How do you get a small helical protein to grip a surface where aromatic rings and greasy side chains sit right beside charged groups? That was the problem posed by this site on a bacterial DUF1638 domain-containing protein: burying the nonpolar parts pays, but burying a charge without a partner costs. All the structures and binding changes here came from a computational model, and none was measured.

Target: MRHEVAAPGGVWVITCAVLELEVEAMLRDRADVVGVTRLPQGLHNEPDRLREELQLRIDEAETCAGCGVIVLVYGLCSRGTEGLRTRRCRLVIPRAHDCITLLLGSKERYAAYVSEHPGTYWYSPGWNAHHVPPGPKRYELLRREYVEKYGEDNADFLMEMEQGWFKEYNRATYVHLSIGATDEDRAETRRCADWLEWTYDEVAGDPGLMEALLSGAWDEERFLVLEPGEAFVMTADERVIERVKGEASS

Starting 68-residue minibinder: NEKKELMKYLKKREKMTKIIIKDFKELIKKYPSHDFFGEFDRYKKIIKKLIKRLREIREEMKKVEKSN

Backbone model:
């Protein structure tokens, strides 16, 4: 609490909208948080645009004199976070491939679950709120688009291909930290599973990873803390990411 | 005649199949090799099936052209 020197240790959090409920709950009443930025879910499908937007928001956060560290509530997200840099603040990134690992609390737990259940398709309160997941609603919306664009015969062909792809899965796993996990959201997820002829499973996540990320408990095993000017790259091993010295990527 | 109408139908199917392939190839350009929701893999598989369909249409057109 060294505030007389413009508290350059303040925290700026940048999060995917998919995790906003959990982040907001964990940041409630925090005096050391000087800003929170939320980015839309759709950017995960456009990793170059995600990187550009994240870098813009990092740059904006660095204009805040009270900001000393920027925390990304993001994993690699299809390499959309690779190459980010700061000029003044430290940058903190979890060693995680994606948002499901953040909800589960560990990459080991993710690996164990998927190893036992290789046909798992993940659902969560945030994902359900921000996109239309596999299920009857998605089927109807997509079919309607295909009919409009390509006509009935081609839509039937395309929907057969879409549904055939989902037969490689057999399990809808609803993962949550309680926040946003309403009876209605569970019921909708269960309806999706039943419609797809998948097993429904529900997994209470572990908030520990996100709590450590947001509270500053940044051990080297779970997090990468970058000094100004440092960048990182994806690795093929259990570390997921590792720092690299060099100039910022554009 | 019947040959003419069948060829017209097959040409229409060929044209639309090519449009769909193009649209899906544009979609795939947006996704990296690591795709959390499996969209890249799904689109690749759809494109493969559409290319097979295009080949089958073209083979049928050749058969119709040779027949009388």
């Amino acid at each position: 609490m060294r505030h007389e020197v413009a508290a350059p240790g303040g925290v700026w959090v940048i999060t995917c909208a998919v995790l906003e409920l959990e982040v907001e709950a964990m940041l409630r009443d925090r005096a050391d948080v000087v800003g929170v930025t939320r980015l839309p879910q759709g950017l995960h499908n456009e990793p170059d645009r995600l990187r550009e937007e994240l870098q813009l928001r990092i740059d904006e956060a660095e204009t805040c004199a009270g900001c000393g560290v920027i925390v990304l509530v993001y994993g690699l997200c299809s390499r959309g976070t690779e190459g980010l840099r700061t000029r003044r603040c430290r940058l903190v990134i979890p060693r995680a491939h994606d948002c499901i690992t953040l909800l589960l609390g560990s990459k080991e737990r993710y690996a164990a679950y998927v190893s036992e259940h290789p046909g798992t398709y993940w659902y969560s309160p945030g994902w359900n709120a921000h996109h239309v997941p596999p299920g009857p609603k998605r089927y109807e919306l997509l079919r309607r688009e295909y009919v409009e664009k390509y006509g009935e015969d081609n839509a039937d062909f395309l929907m057969e291909m879409e549904q055939g792809w989902f037969k490689e899965y057999n399990r809808a796993t609803y993962v949550h930290l309680s926040i946003g996990a309403t009876d209605e959201d569970r019921a909708e997820t269960r309806r999706c599973a039943d419609w797809l002829e998948w097993t429904y499973d529900e997994v209470a996540g572990d908030p520990g990873l996100m709590e450590a990320l947001l509270s500053g408990a940044w051990d080297e095993e779970r997090f990468l803390v970058l000094e100004p000017g440092e960048a990182f790259v994806m690795t093929a091993d259990e570390r997921v990411i590792e720092r690299v010295k060099g100039e910022a990527s554009s | 005649n019947e040959k003419k109408e069948l060829m017209k139908y097959l040409k229409k199917r060929e044209k639309m199949t090519k449009i769909i392939i193009k649209d899906f190839k544009e979609l795939i350009k947006k996704y990296p090799s690591h795709d959390f929701f499996g969209e890249f893999d799904r689109y690749k598989k759809i494109i493969k099936k559409l290319i097979k369909r295009l080949r089958e249409i073209r083979e049928e057109m050749k058969k119709v052209e040779k027949s009388n």

The binder presented two helices and the loop between them. Every swap was made in the binder, and each variant was compared with the reference, meaning the best design up to that point.

Between the reference and R42E, the better predicted binder was the reference, by a wide margin. Arg42, on the binder's second helix, had formed a salt bridge with the target's Glu162 and rested against Trp165, despite the like charge of Arg138 nearby. The variant could not be placed reliably, plausibly because an attraction to Glu162 had become a repulsion.

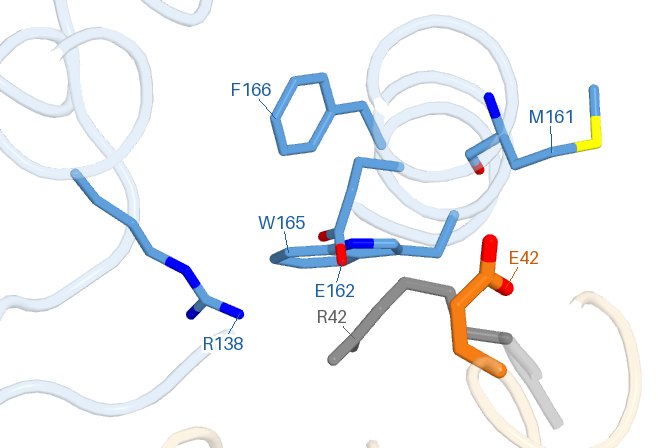
R42E beside target Arg138, Glu162 and Trp165, with the old side chain in gray, the new one in orange and target residues in blue. The close-ups each come from a single predicted structure, whose polar contacts are dashed; the description keeps to bonds found in a majority of the models.

Predicted binding after I20V/F37M deteriorated. On the first helix, Val20 kept isoleucine's contacts with target Tyr150, Asn154 and Leu158. In the loop, Phe37 had leaned on target Trp127, whereas Met37 met Tyr121. The binder shifted, gaining a salt bridge from its Arg13 to Asp153 but losing the one from its Lys45 to Glu168. Either the smaller valine or the missing ring could have been responsible.

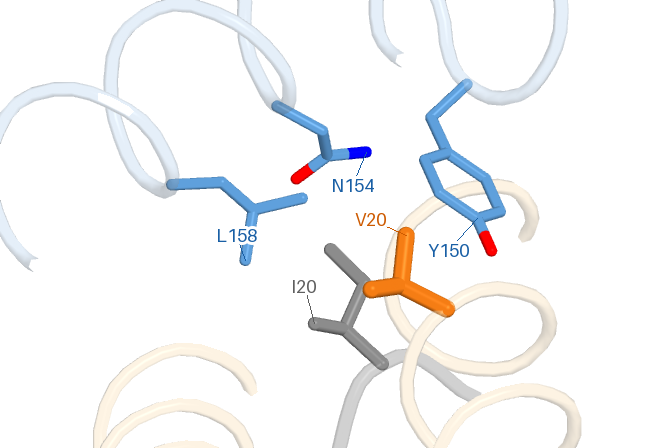
I20V with target Tyr150, Asn154 and Leu158.

The F24R/K45R mutant was expected to bind far less avidly than the reference. Phe24, on the first helix, had sat against target Tyr146 and Leu158, while Lys45, on the second, had lain along Trp165 and paired with Glu168. No trustworthy complex emerged. Putting a charge on a hydrophobic patch looks more disruptive than exchanging two basic residues, though the swaps were not separated.

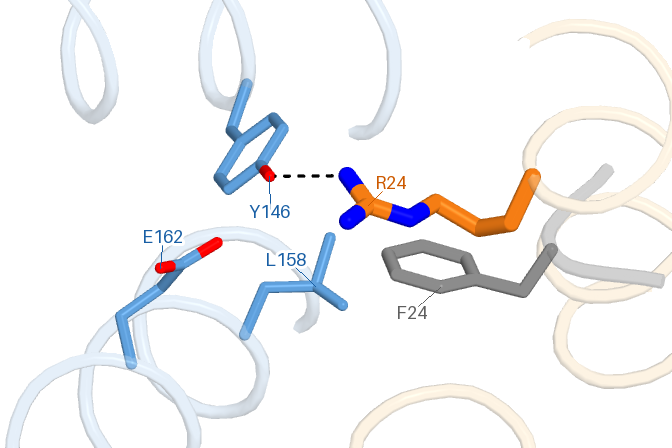
F24R with target Tyr146, Leu158 and Glu162.

Relative to the reference, I20F/H34Y was predicted to bind much worse. Ile20 had nestled among target Tyr150, Asn154 and Leu158, and loop residue His34 had a backbone hydrogen bond with target Ser78. Both replacements were bulkier, so crowding was a possibility, but the binding geometry was too uncertain to check it.

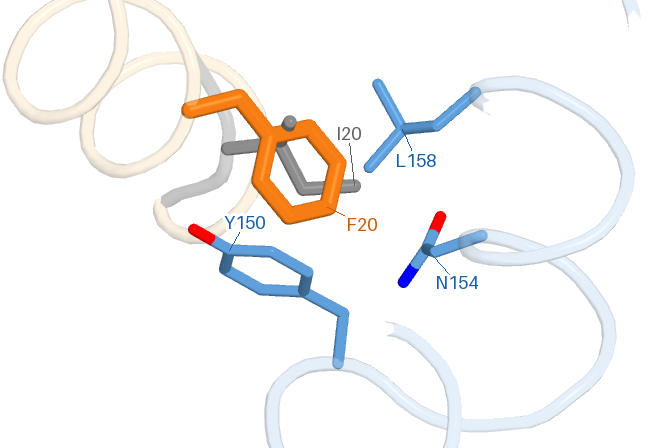
I20F with target Tyr150, Asn154 and Leu158.

The F24Y/E39D variant underperformed the reference in predicted binding. Tyr24 stayed on target Leu158 but traded nonpolar contact with Tyr146 for a hydrogen bond to it. Loop position 39 only grazed target Asn45 with either acid. That points tentatively to the new hydroxyl, since a hydrogen bond does not always repay the cost of pulling a polar group out of water.

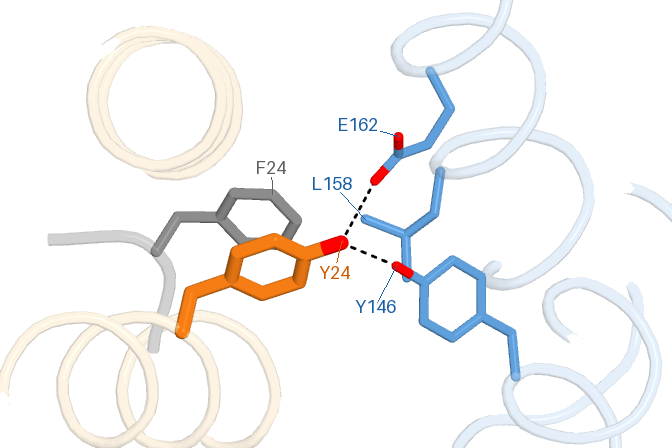
F24Y with target Tyr146, Leu158 and Glu162.

From what the model said, D41Q likely had little effect on binding. Asp41, early in the second helix, had hardly reached target Trp165, and the longer, neutral glutamine settled against it. The added contact brought no clear benefit, so the aspartate stayed.

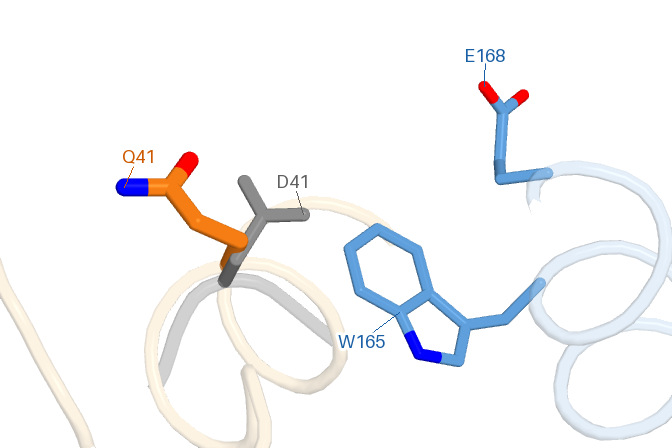
D41Q with target Trp165 and Glu168.

Of the reference and I46V, the reference was the better predicted binder. Both side chains touched target Met161 from the second helix. Valine is one carbon shorter, so it presumably filled the space less well even though the partner was unchanged.

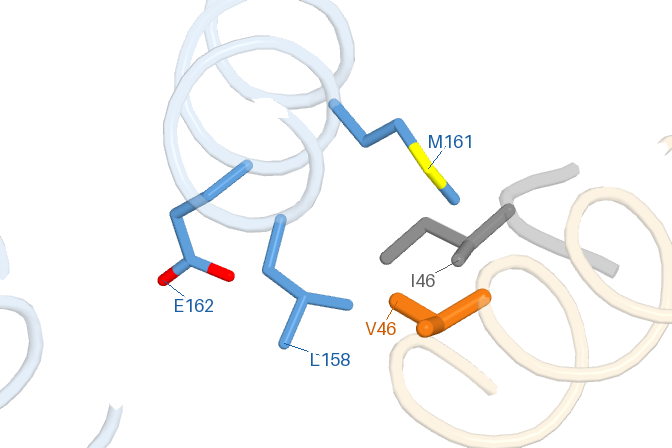
I46V with target Leu158, Met161 and Glu162.

Modelled binding declined after R42Q. Glutamine kept the contact with target Trp165 but gave up the Glu162 salt bridge. The binder moved, its Phe37 finding a backbone hydrogen bond with Tyr121 as its Tyr31 left Asn45. Relief from the repulsion with Arg138 apparently did not make up for the lost ion pair.

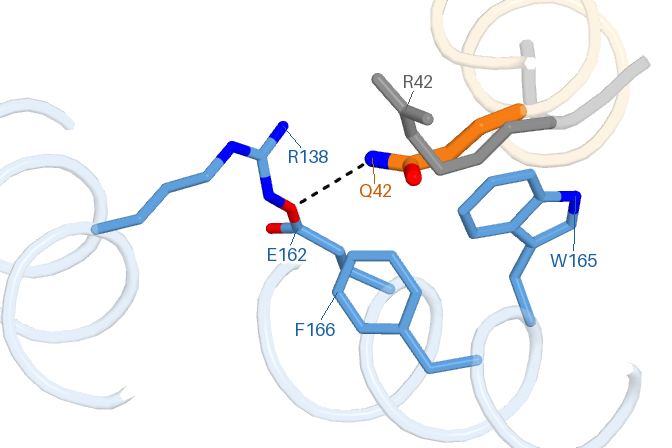
R42Q with target Arg138, Glu162, Trp165 and Phe166.

The K45F mutant was expected to bind more avidly than the reference. It lost lysine's salt bridge with target Glu168, but the ring lay against both Gly164 and Trp165. Glycine leaves an open patch on a helix surface, and covering that next to a tryptophan was probably worth more than an exposed ion pair. Nearby, binder Leu50 gained contact with Leu158, while Ile46 slipped off Met161. K45F became the reference, and later variants carried it.

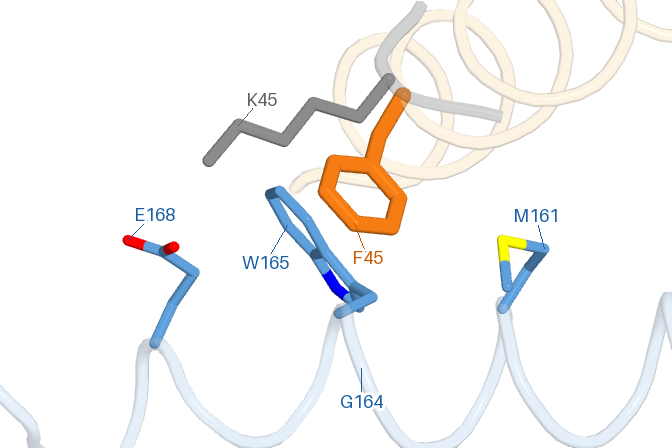
K45F with target Met161, Gly164, Trp165 and Glu168.

Against this new reference, F36W/R42W was predicted to bind worse. Loop residue Phe36 had touched target Asp98 and Ile100, whereas Trp36 reached Val18 and Cys99. Trp42 spread over Met161, Glu162 and Trp165 but could form no salt bridge. As the binder repositioned, its Phe45 came away from Gly164. The new nonpolar contacts seemingly failed to cover these losses, though neither tryptophan was tried alone.

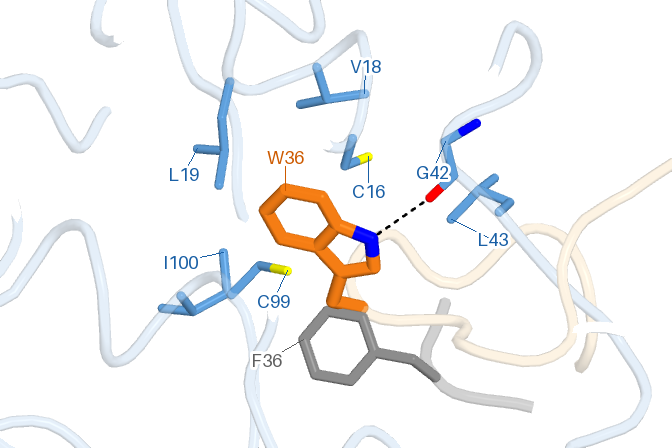
F36W with target Val18, Cys99, Ile100 and their neighbors.

In predicted binding, R42A fell short of the reference. Alanine still touched target Trp165, but the Glu162 salt bridge was gone and the binder shifted. Every replacement of Arg42 had removed that bridge, and charge reversal had fared worst, which suggests that the pairing mattered more than simple contact with Trp165.

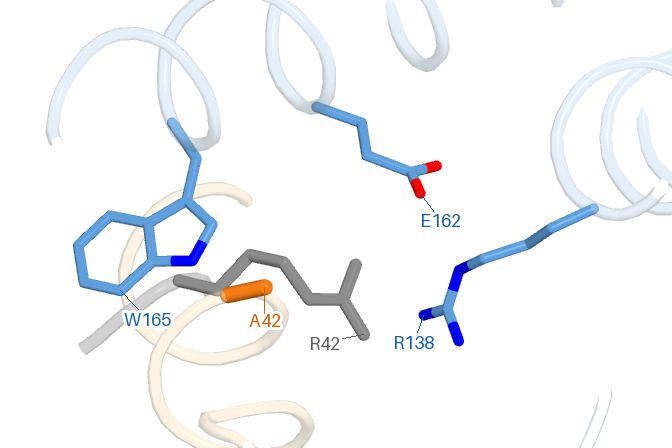
R42A with target Arg138, Glu162 and Trp165.

According to the model, D23L/R53W likely diminished binding sharply. Asp23, on the first helix, had hydrogen-bonded to target Tyr150, and Arg53, on the second, to Asn154. Leu23 and Trp53 still rested on Tyr150 and Phe157 respectively, but both hydrogen bonds vanished. Binder Ile46 regained Met161, to no avail. These polar links may have helped hold the helices in register, although their separate contributions remained unknown.

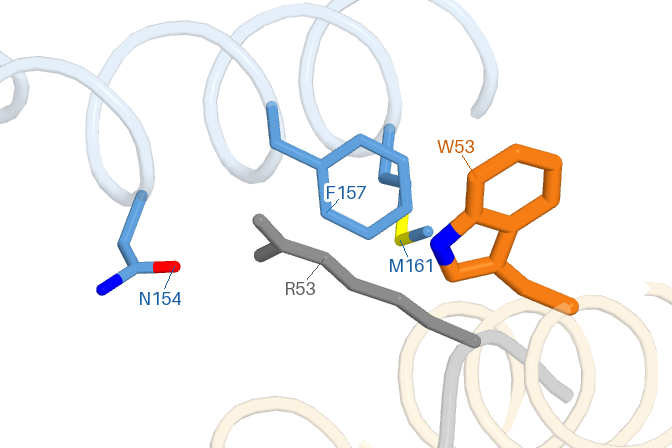
R53W with target Asn154, Phe157 and Met161.

Between the reference and H34E/E39D, the better predicted binder was the variant. His34 had by then only brushed target Ser78, and Glu34 found no lasting partner. Asp39, however, went from glutamate's marginal contact with Asn45 to a salt bridge with Arg138, a hydrogen bond to Tyr121, and close contact with Tyr121 and Phe166. The binder settled into a different position, in which its Phe36 left Asp98 and made a backbone-to-backbone hydrogen bond with Val132, while its Phe37 also met Val132.

It is tempting to credit Asp39 alone, but the same swap had made none of these contacts alongside F24Y. The rearrangement may have needed Glu34, Phe45 or both. H34E and E39D were carried forward together in the new reference.

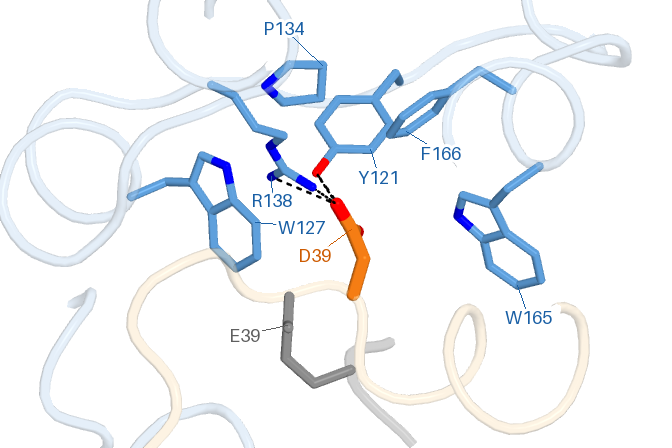
E39D with target Tyr121, Arg138 and Phe166, the old binder being overlaid on the new pose.

Computed binding after K29R remained comparable. Lys29, at the end of the first helix, had been just within reach of target Arg49, and Arg29 made a backbone hydrogen bond with it. A swap that conserved charge at the rim seemingly changed little, and it was not kept.

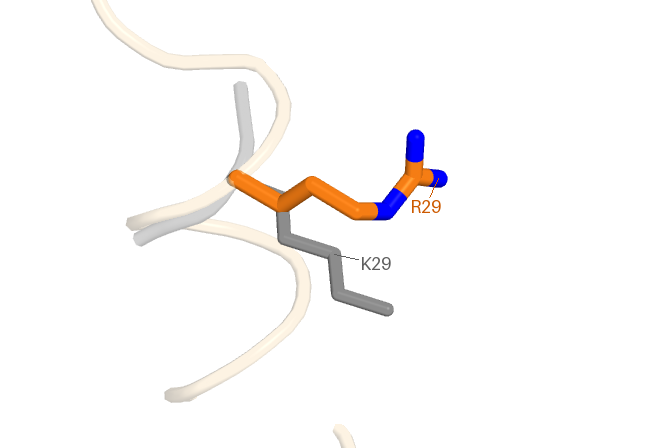
K29R, with no target residue close enough to be drawn.

The P32E mutant was expected to bind about as well as the reference. In the repositioned loop, Pro32 had lain against target Pro40, Gly42 and Leu43. Glutamate exchanged those contacts for a salt bridge with Arg49, apparently an even trade, and the proline stayed.

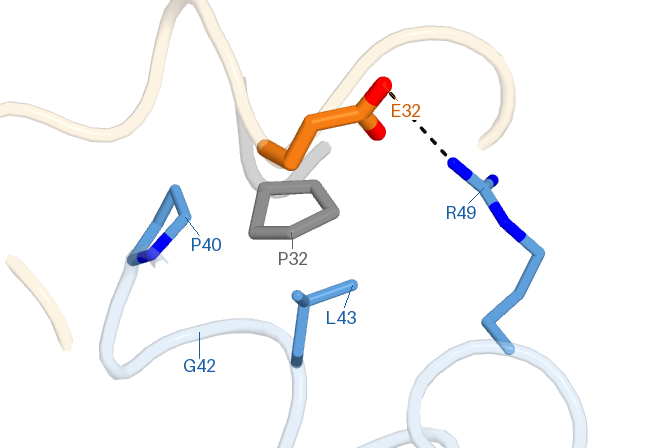
P32E with target Pro40, Gly42, Leu43 and Arg49.

Relative to the reference, D23N/F45M was predicted to bind far worse. Asn23 preserved the hydrogen bond to target Tyr150 but no longer packed against it. Phe45 had come to span Met161, Gly164 and Trp165, whereas Met45 reached only Trp165. Binder Asp39 also lost its salt bridge with Arg138. Losing the flat ring fits the earlier K45F result, but neutralizing Asp23 could have contributed too.

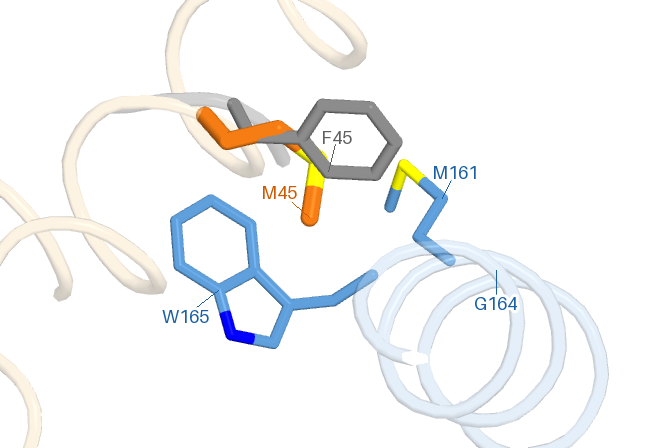
F45M with target Met161, Gly164 and Trp165.

The best design overall was therefore H34E/E39D/K45F, with a confidently modelled interface and much better predicted binding than the start.

Final sequence: NEKKELMKYLKKREKMTKIIIKDFKELIKKYPSEDFFGDFDRYKFIIKKLIKRLREIREEMKKVEKSN

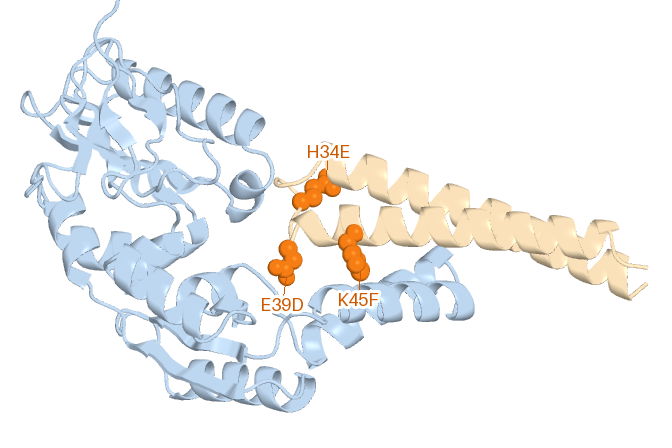
The final complex, with the target in pale blue, the binder in pale orange and the side chains that differ from the start as orange spheres.

For this target, the predictions favor a hydrophobic core held in place by well-matched polar groups. On the binder's second helix, that means an aromatic ring at 45 over target Gly164 and Trp165, isoleucine rather than valine at 46 against Met161, and arginine at 42 for Glu162. Those preferences have the most direct support, because each position was changed on its own.

Paired swaps argue more tentatively for keeping binder Ile20 and Phe24 on the target's Tyr146, Tyr150 and Leu158 patch, with Asp23 and Arg53 hydrogen-bonding to Tyr150 and Asn154. In the loop, the favored arrangement has Phe36 and Phe37 at target Val132, and Asp39, accompanied by Glu34, engaging Tyr121 and Arg138. Positions 29, 32 and 41 tolerated the swaps tried without predicted gain. The things to avoid are an acid at 42, smaller side chains in the core and, less certainly, a polar group at 24 or nonpolar bulk in place of the polar anchors.